# Substitutions in an antibody Fv against a *Roseovarius indicus* protein

The surface that the binder covers is mostly helical, with a few loop residues, and mixes charged side chains with small nonpolar ones. It belongs to a carboxymuconolactone decarboxylase family protein from *Roseovarius indicus*.

Target sequence: MSEKHDAGMAVRRRVLGEAHVDRAEAAKTPLDAPFQEMITEGAWGTVWASDAISLRERSMLTLALLAATGNFEEIPMHIRATARTGASARDVAEAFQHVAV

Starting Fv: VH: QVQLQQSRAELARPGASVKMSCKASGYSFLKYDMQWVKQRPGQALEWIGYILPFNQQSKNNQKFKDKATLTADKSSSTAYMQLSSLTSDDSAVYYCARFTSKQSYWGQGTTLTVSS VL: DIVLTQSPAILSVTPGDSVSLSCRASQSVEEELHWYQQRSHESPRLLITYANKLASGIPSRFSGNGSGTDFTLNINSVETEDFGMYFCQQTFTITETFGGGTKLEIK

Backbone model:
């Protein structure tokens, strides 16, 4: 558990940026802490931490999934993250075209 | 307190390889990436890349793609950088560093001298 | 890669002067611009993070401003311990970069 949590935090800092992660961690409450731990280990420590596909590819997939599921509030954050994951403006456009089909 | 202790100065011949280390203490080694920076005498800092210790995932500046190999040993909390095919341009001080949004932690630097 | 251009290259001042150092990015880095001080034979020291926030333990005579492409580090009333090199760094993109530096020296 602590190793997967730590791995998740390291990837999260690389993808979203140090300041974002520090703010999110400072804003945790006892009420949402179990959910945040699940996200840290599952999303970050398991999925994003895998090198099976690149961070660029993961950004494209994440943006497509957010758009397809209507989770528009998270799209700006993940568009910002493309600067750190290496997804280009063209990559983002291609990912959204997939959603349209 | 966070400390990054780097290995001692290196003297090498052109064409050789060297491997330097950075031992971390005072924080959870797996929670942060470790970054490496080059500085030739009297010159600016150059970003080499980072290593994620938990899975050995790394990214180098394109300039250092075939020059530097970054690794880490989780059990000893130690990051390593190997420099290959050394030339006189590789003579520099090399730093390991770890960052947060409010602080930076740097090793003391390892000086590499490449001479024939 | 994002190029950070610092000016001036050398700034000669007398203790007590107030100075401004410039860092210009080749494209927007939003607020992800950080300033470091490096005294002779020392490791760099973080001064300003995210354009305008003081790093831990840094005196308030240091301040920063700017966003996007144009950034400034201000030192009010330079002290003798402030002489040395100053670098800006961007962390907005996957390949992070540093500026060429400004040397602050005694006149």
């Amino acid at each position: 558990m602590s190793e997967k949590h730590d791995a998740g935090m390291a990837v999260r800092r690389r993808v979203l940026g140090e300041a974002h992660v520090d703010r999110a961690e400072a804003a945790k409450t006892p009420l949402d802490a179990p959910f945040q731990e699940m996200i840290t280990e599952g999303a970050w420590g398991t999925v994003w931490a895998s090198d099976a596909i690149s961070l660029r590819e993961r950004s494209m997939l994440t943006l497509a999934l957010l758009a397809a599921t209507g989770n528009f509030e998270e799209i700006p954050m993940h568009i910002r993250a493309t600067a750190r994951t290496g997804a280009s403006a063209r990559d983002v456009a291609e990912a959204f075209q997939h959603v349209a089909v | 307190q966070v400390q990054l202790q780097q290995s001692r100065a290196e003297l090498a011949r052109p064409g050789a390889s060297v491997k330097m280390s950075c031992k971390a203490s005072g924080y959870s080694f797996l929670k942060y990436d470790m970054q490496w920076v080059k500085q030739r005498p009297g010159q600016a800092l150059e970003w080499i890349g980072y290593i994620l210790p938990f899975n050995q995932q790394s990214k180098n500046n394109q300039k250092f793609k075939d020059k530097a190999t970054l690794t880490a040993d989780k059990s000893s909390s130690t990051a390593y950088m190997q420099l290959s095919s050394l030339t006189s341009d590789d003579s520099a001080v090399y730093y390991c560093a770890r960052f947060t949004s409010k602080q930076s932690y740097w090793g003391q630097g390892t000086t590499l001298t490449v001479s024939s | 890669d994002i190029v950070l251009t610092q000016s001036p290259a050398i700034l000669s001042v007398t203790p007590g002067d107030s100075v401004s150092l410039s860092c210009r990015a080749s494209q927007s880095v939003e607020e992800e611009l950080h300033w470091y001080q490096q005294r002779s034979h020392e490791s760099p020291r973080l001064l300003i993070t995210y354009a305008n926030k003081l790093a831990s333990g840094i005196p308030s005579r240091f301040s920063g401003n700017g966003s996007g492409t144009d950034f400034t580090l201000n030192i009010n009333s330079v002290e003798t311990e402030d002489f040395g090199m100053y670098f800006c760094q961007q962390t907005f993109t996957i390949t992070e970069t540093f500026g060429g530096g400004t040397k602050l020296e005694i006149k």

Nothing here is measured: every structure and every effect on binding is a model's prediction. Binder residues are marked VH or VL and numbered sequentially along each chain, without an antibody numbering scheme. Each design is built on and compared with the baseline, the best design so far. The first baseline is the starting Fv, which the model cannot place reliably on the target.

## 1. VH position 101

The substitution is S to H at position 101 of VH, in CDR-H3, where the serine has no established contacts. My guess from the model is that histidine weakens binding, so the baseline stands. Placement remains uncertain. A ring may be too bulky where a small hydroxyl group sat, but no contacts confirm this.

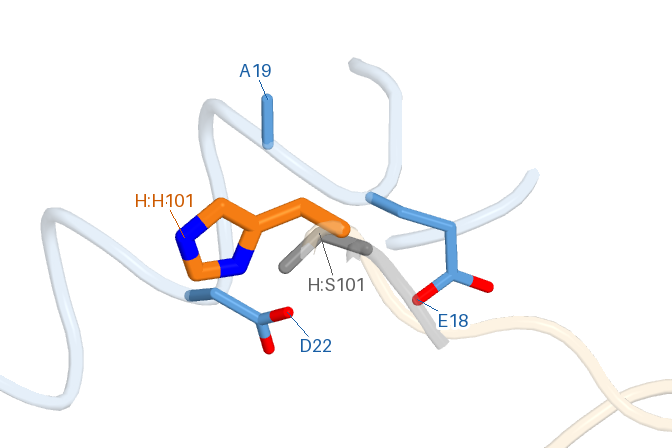
VH S to H at position 101, with the old side chain gray, the new one orange, and target E18, A19 and D22 blue. The close-ups each come from a single predicted structure, whose polar contacts are dashed; the description keeps to bonds found in a majority of the models.

## 2. VH position 32 and VL position 50

Two tyrosines with unknown partners change: Y to L at position 32 of VH (CDR-H1) and Y to T at position 50 of VL (CDR-L2). Given this pair, the model expects diminished binding, and neither is kept. Each removes a broad aromatic surface, though without a dependable pose the loss cannot be traced to either.

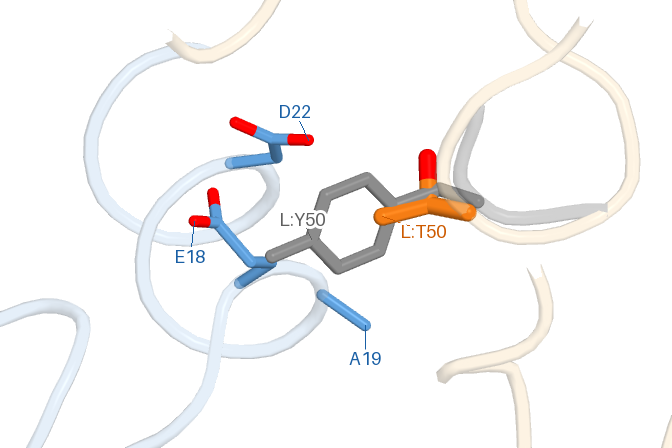
VL Y to T at position 50, with target E18, A19 and D22 and the old binder laid onto the new pose.

## 3. VH positions 50 and 101

VH takes Y to D at position 50 (CDR-H2) and S to R at position 101; neither old residue has reliable contacts. This form is predicted to grip the target less tightly and is dropped. Two neutral side chains become charged, but the complex is still too uncertain to explain the result.

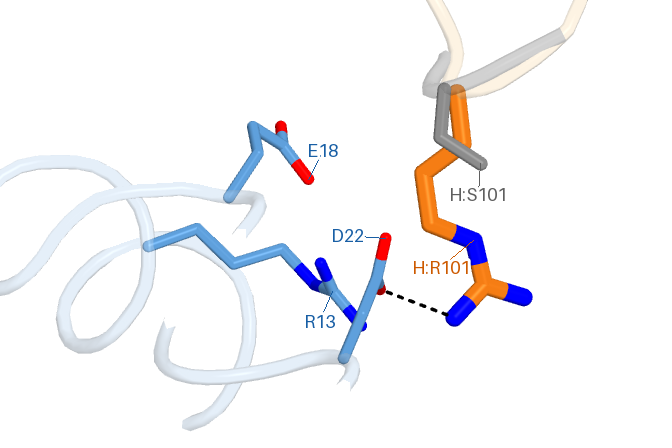
VH S to R at position 101, with target R13, E18 and D22 and the old binder superimposed on the new pose.

## 4. VH position 54 and VL position 96

This design combines F to L at position 54 of VH (CDR-H2) with E to D at position 96 of VL (CDR-L3). What the originals touch is unresolved. My reading of the prediction is that the pair weakens binding, so both residues revert. Each replacement is a smaller side chain of similar character. Lost reach is plausible, although there is no trustworthy pose to check.

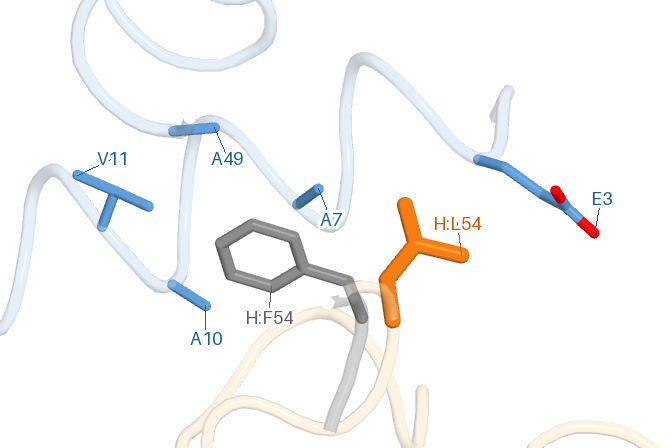
VH F to L at position 54, with target E3, A7, A10, V11 and A49.

## 5. VH position 100

The substitution is T to D at position 100 of VH, in CDR-H3, where the threonine's neighbours are undetermined. With aspartate, the model expects essentially unaltered binding, and the baseline stays. VH D100 lies near target D22. Like charges repel, which may cancel any benefit the new side chain brings.

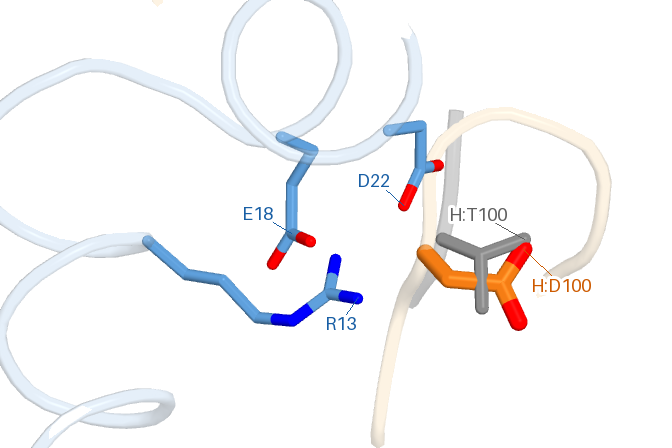
VH T to D at position 100, with target R13, E18 and D22.

## 6. VH positions 28 and 33

CDR-H1 of VH takes S to K at position 28 and D to E at position 33, both sites without defined contacts so far. This form is predicted to hold the target more tightly and becomes the baseline.

VH E33 forms a salt bridge with target R14, despite lying near the like-charged target E18, while VH K28 only grazes target D6. Glutamate is one methylene longer than aspartate and may bring the carboxylate within reach of the arginine. The substitutions arrive together, however, so neither can take the credit alone.

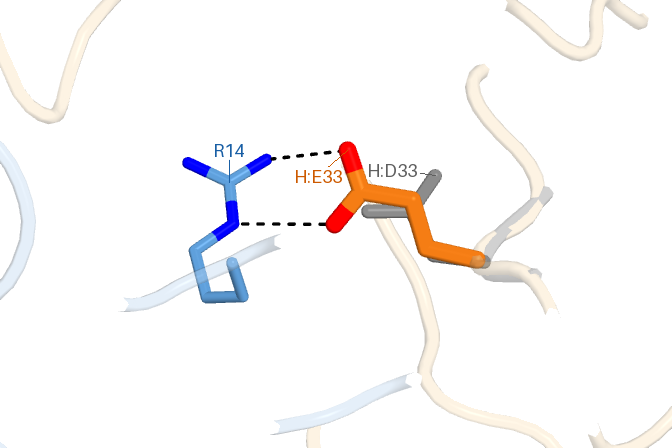
VH D to E at position 33, with target R14.

## 7. VH positions 52 and 99

VH takes L to V at position 52 (CDR-H2) and F to K at position 99 (CDR-H3). In the baseline, the leucine rests against target A10 and the phenylalanine brushes target E18. My guess from the computation is that the pair greatly weakens binding, and it is discarded. The model no longer settles on a pose. Valine may fall short of the alanine, or lysine may be poorly accommodated in a space shaped for an aromatic ring.

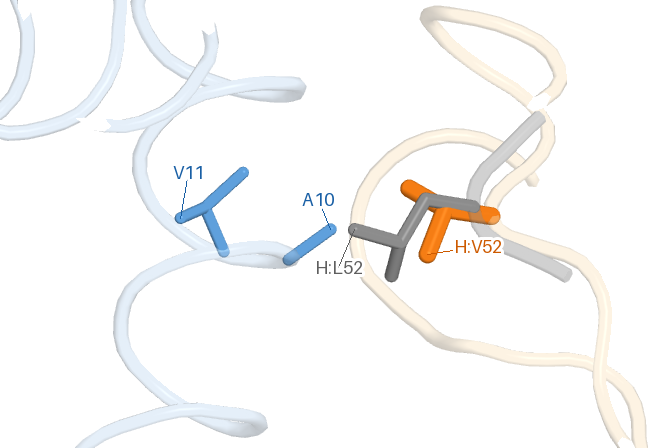
VH L to V at position 52, with target A10 and V11.

## 8. VH position 100

T to D at position 100 of VH recurs on the current baseline, where the threonine lightly contacts target E18 and D22. Given aspartate, expected binding is about the same, and threonine stays. VH D100 again sits close to target D22. An acid appears to have little to gain beside this acidic patch.

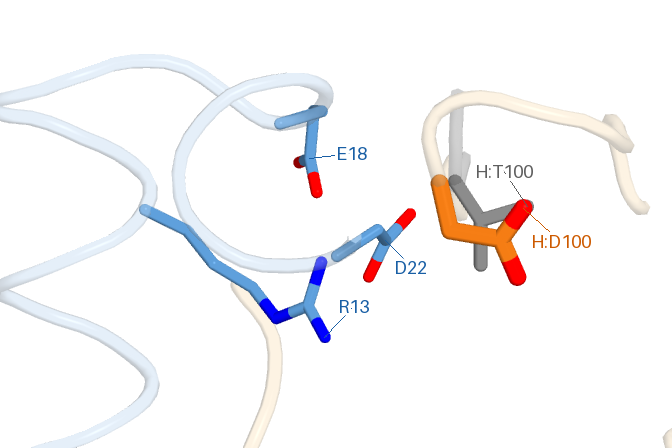
VH T to D at position 100, shown with target R13, E18 and D22.

## 9. VH positions 30 and 50

The VH substitutions are L to E at position 30 (CDR-H1) and Y to K at position 50. The leucine lies against target E3, the tyrosine against target R14. The resulting Fv has a far looser predicted grip and is not kept. Its contacts cannot be assigned, but each substitution puts a charge where the nearby target residue has the same sign, so repulsion at either site is a reasonable inference.

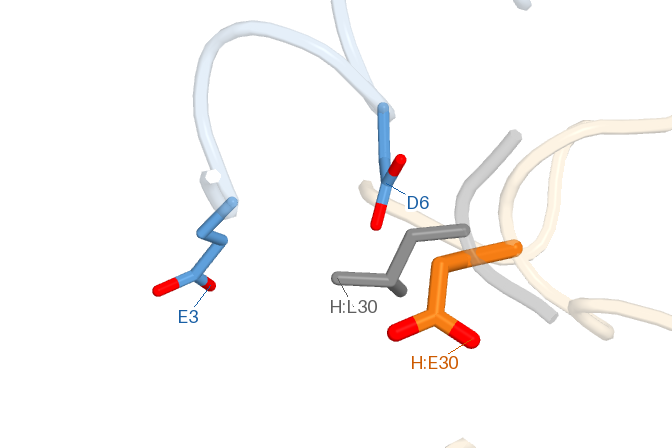
VH L to E at position 30, with target E3 and D6.

## 10. VH position 32 and VL position 32

Y to E at position 32 of VH accompanies E to L at position 32 of VL (CDR-L1). The tyrosine leans on target R13, and the VL glutamate forms a salt bridge with target R84. I read the model as predicting much weaker binding, so the baseline holds. No reliable placement survives. Leucine cannot keep the salt bridge, and glutamate lacks the tyrosine's flat packing surface; either loss could matter.

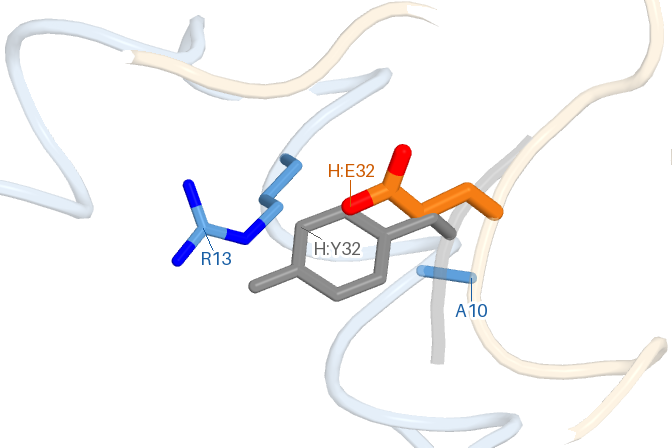
VH Y to E at position 32, with target A10 and R13.

## 11. VH position 54

The substitution is F to W at position 54 of VH, whose phenylalanine nestles among target A7, A10, V11 and A49. Given tryptophan, the model expects sharply diminished binding, and phenylalanine stays. The pose becomes uncertain, perhaps because this nonpolar patch cannot accommodate the larger indole. Leucine here also accompanies a loss in design 4, consistent with a need for a particular size and shape, although that design has a second substitution.

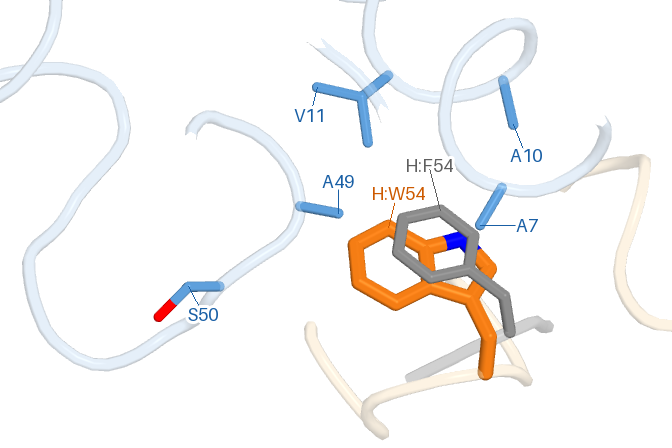
VH F to W at position 54, with target A7, A10, V11, A49 and S50.

## 12. VH positions 31 and 100

VH takes K to Q at position 31 (CDR-H1) and T to R at position 100. The lysine lies along target D6 and M9 and shares a backbone hydrogen bond with target A10; the threonine skims target E18 and D22. This form grips less tightly in the prediction and is set aside. Its contacts are unresolved, so altered packing at VH position 31 cannot be separated from possible crowding by the arginine.

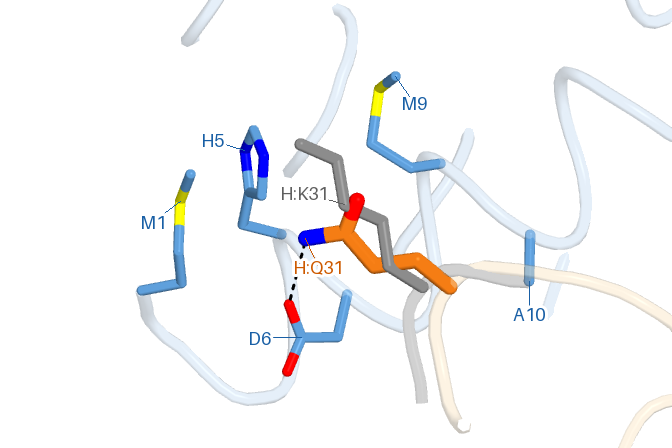
VH K to Q at position 31, with target H5, D6, M9 and A10.

## 13. VH position 35

Q to D at position 35 of VH replaces a CDR-H1 glutamine in marginal contact with target R14. My model-based guess is that aspartate weakens binding, and it is not carried forward. The Fv cannot be placed with confidence. An acid might seem suited to the arginine, but aspartate is short and adds negative charge near VH E33, which already pairs with that residue; either feature could be costly.

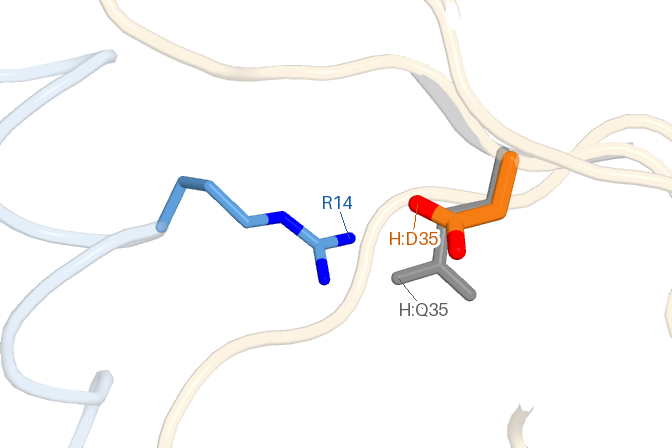
VH Q to D at position 35, with target R14.

## 14. VH positions 28 and 101

The VH substitutions are K to H at position 28 and S to N at position 101. The lysine just reaches target D6. The serine fits against target E18, A19 and D22, hydrogen bonding to the last through both backbone and side chain. With these replacements, the model expects greatly reduced binding, and both are dropped.

No dependable pose emerges. I suspect the serine's snug fit is disturbed, since larger residues there also accompany losses in designs 1 and 3, though only design 1 isolates the position.

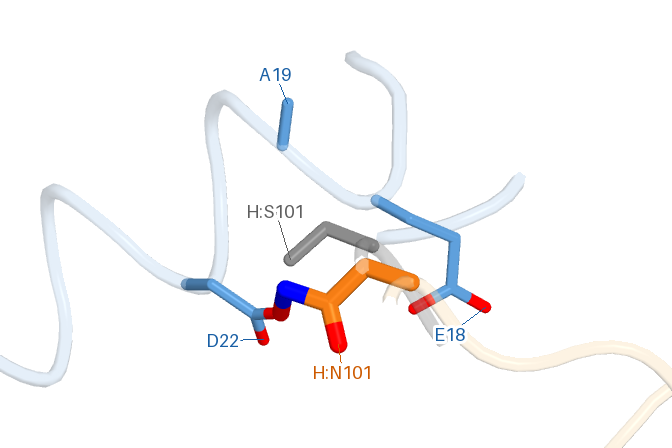
VH S to N at position 101, with target E18, A19 and D22.

## 15. VH positions 28 and 31

VH takes K to S at position 28 and K to E at position 31. The first lysine grazes target D6; the second contacts target D6, M9 and the backbone of A10. This form is predicted to grip about as tightly, leaving the baseline in place.

VH S28 hydrogen bonds to target D6. VH E31 retains the lysine's contacts and adds a salt bridge and a backbone hydrogen bond to target R13, which also gains a hydrogen bond from VH Y32. However, VH E31 is close to the acidic target D6, and VH S101 loses its packing against target D22. The gains and costs may cancel.

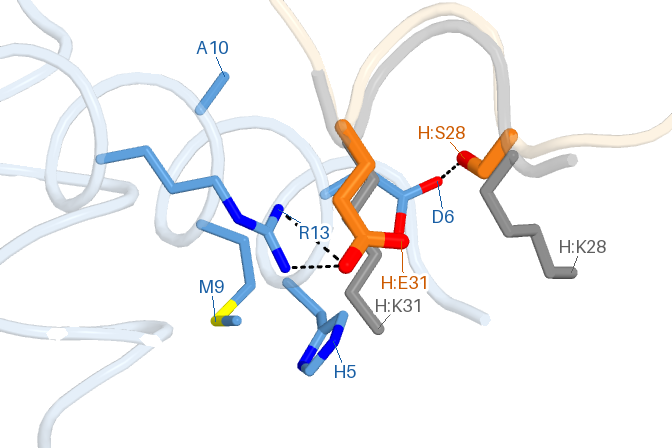
VH K to E at position 31 and K to S at position 28, with target H5, D6, M9, A10 and R13.

## 16. VL position 94

The substitution is I to F at position 94 of VL, in CDR-L3, where the isoleucine's backbone hydrogen bonds to that of target A83. My guess from the prediction is that binding is roughly unchanged, so isoleucine stays. The backbone bond persists, but the ring adds no contact, and a salt bridge from VL E96 to target R14 disappears. Extra nonpolar bulk seems to offer little here.

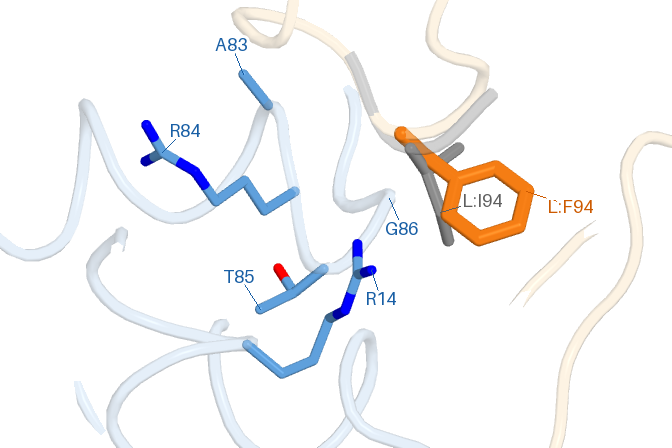
VL I to F at position 94, with target R14, A83, R84, T85 and G86.

## 17. VL position 94

I to E at position 94 of VL replaces the same isoleucine, with its backbone link to target A83. Given glutamate, the model expects improved binding, and this design becomes the baseline. VL E94 keeps the backbone bond and now rests against target R84. No salt bridge is assigned between them, but added packing and general attraction to the arginine could explain why glutamate helps where phenylalanine does not.

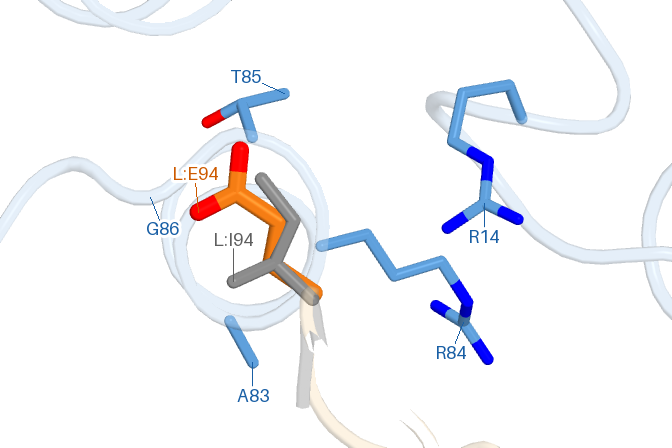
VL I to E at position 94, with target R14, A83, R84, T85 and G86.

## 18. VH positions 55 and 99

VH takes N to S at position 55 (CDR-H2) and F to H at position 99. The asparagine hydrogen bonds to the backbone of target A49, and the phenylalanine brushes target E18. This form has a tighter predicted grip, and both substitutions enter the baseline.

VH S55 sits against target A49 without that hydrogen bond, while VH H99 remains in slight contact with target E18. Nearby, VH L52 gains contact with target V11, and VH Q57 bonds to the backbone of target W48 and meets target A49, which VH F54 gives up. The smaller serine may let CDR-H2 settle differently, but a contribution from histidine cannot be excluded.

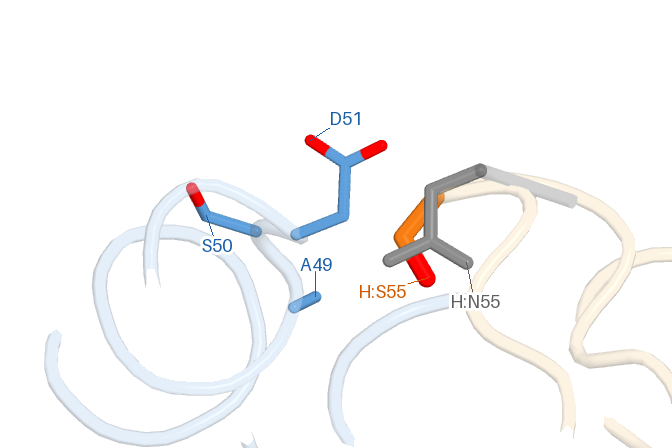
VH N to S at position 55, with target A49, S50 and D51.

## The resulting Fv

Design 18 is the best overall, carrying VH K28, E33, S55 and H99 together with VL E94. Its predicted binding is far better than that of the starting Fv, although confidence in the modelled interface is only moderate.

Final Fv: VH: QVQLQQSRAELARPGASVKMSCKASGYKFLKYEMQWVKQRPGQALEWIGYILPFSQQSKNNQKFKDKATLTADKSSSTAYMQLSSLTSDDSAVYYCARHTSKQSYWGQGTTLTVSS VL: DIVLTQSPAILSVTPGDSVSLSCRASQSVEEELHWYQQRSHESPRLLITYANKLASGIPSRFSGNGSGTDFTLNINSVETEDFGMYFCQQTFTETETFGGGTKLEIK

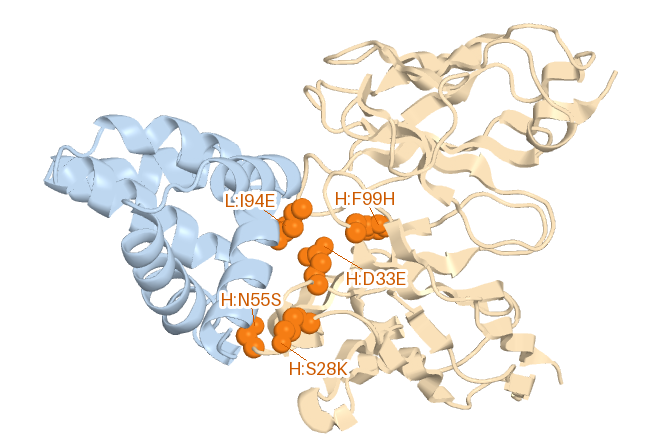
The whole final complex, with the target pale blue, the binder pale orange, and side chains that differ from the start as orange spheres.

## What this target wants from a binder

The predictions favor glutamates facing target R14, R80 and R84. VH E33 and VL E96 pair with target R14, VL E30 with target R80, and VL E32 with target R80 and R84. VL E94, the only improvement isolated by a single substitution, also lies against target R84. With the charges reversed, framework residue VH K74 pairs with target E3.

Along the target's N-terminal helix, the model favors fitted nonpolar and aromatic side chains: VH L30, L52 and F54, with VH Y32 and Y50 against target R13 and R14. VH K31 adds packing and a backbone bond. Elsewhere, the small VH S101 suits target E18, A19 and D22, VH S55 and Q57 meet the loop around target A49, and the rings of VL Y50 and F92 cover target A19 and A83, respectively.

The predictions argue against enlarging VH F54 or S101 and against aspartate at VH position 35. Paired substitutions also suggest, less conclusively, avoiding like charges across the interface and preserving the contacting tyrosines and VL E32. Extra polar contacts need not improve predicted binding when they come with repulsion or lost packing.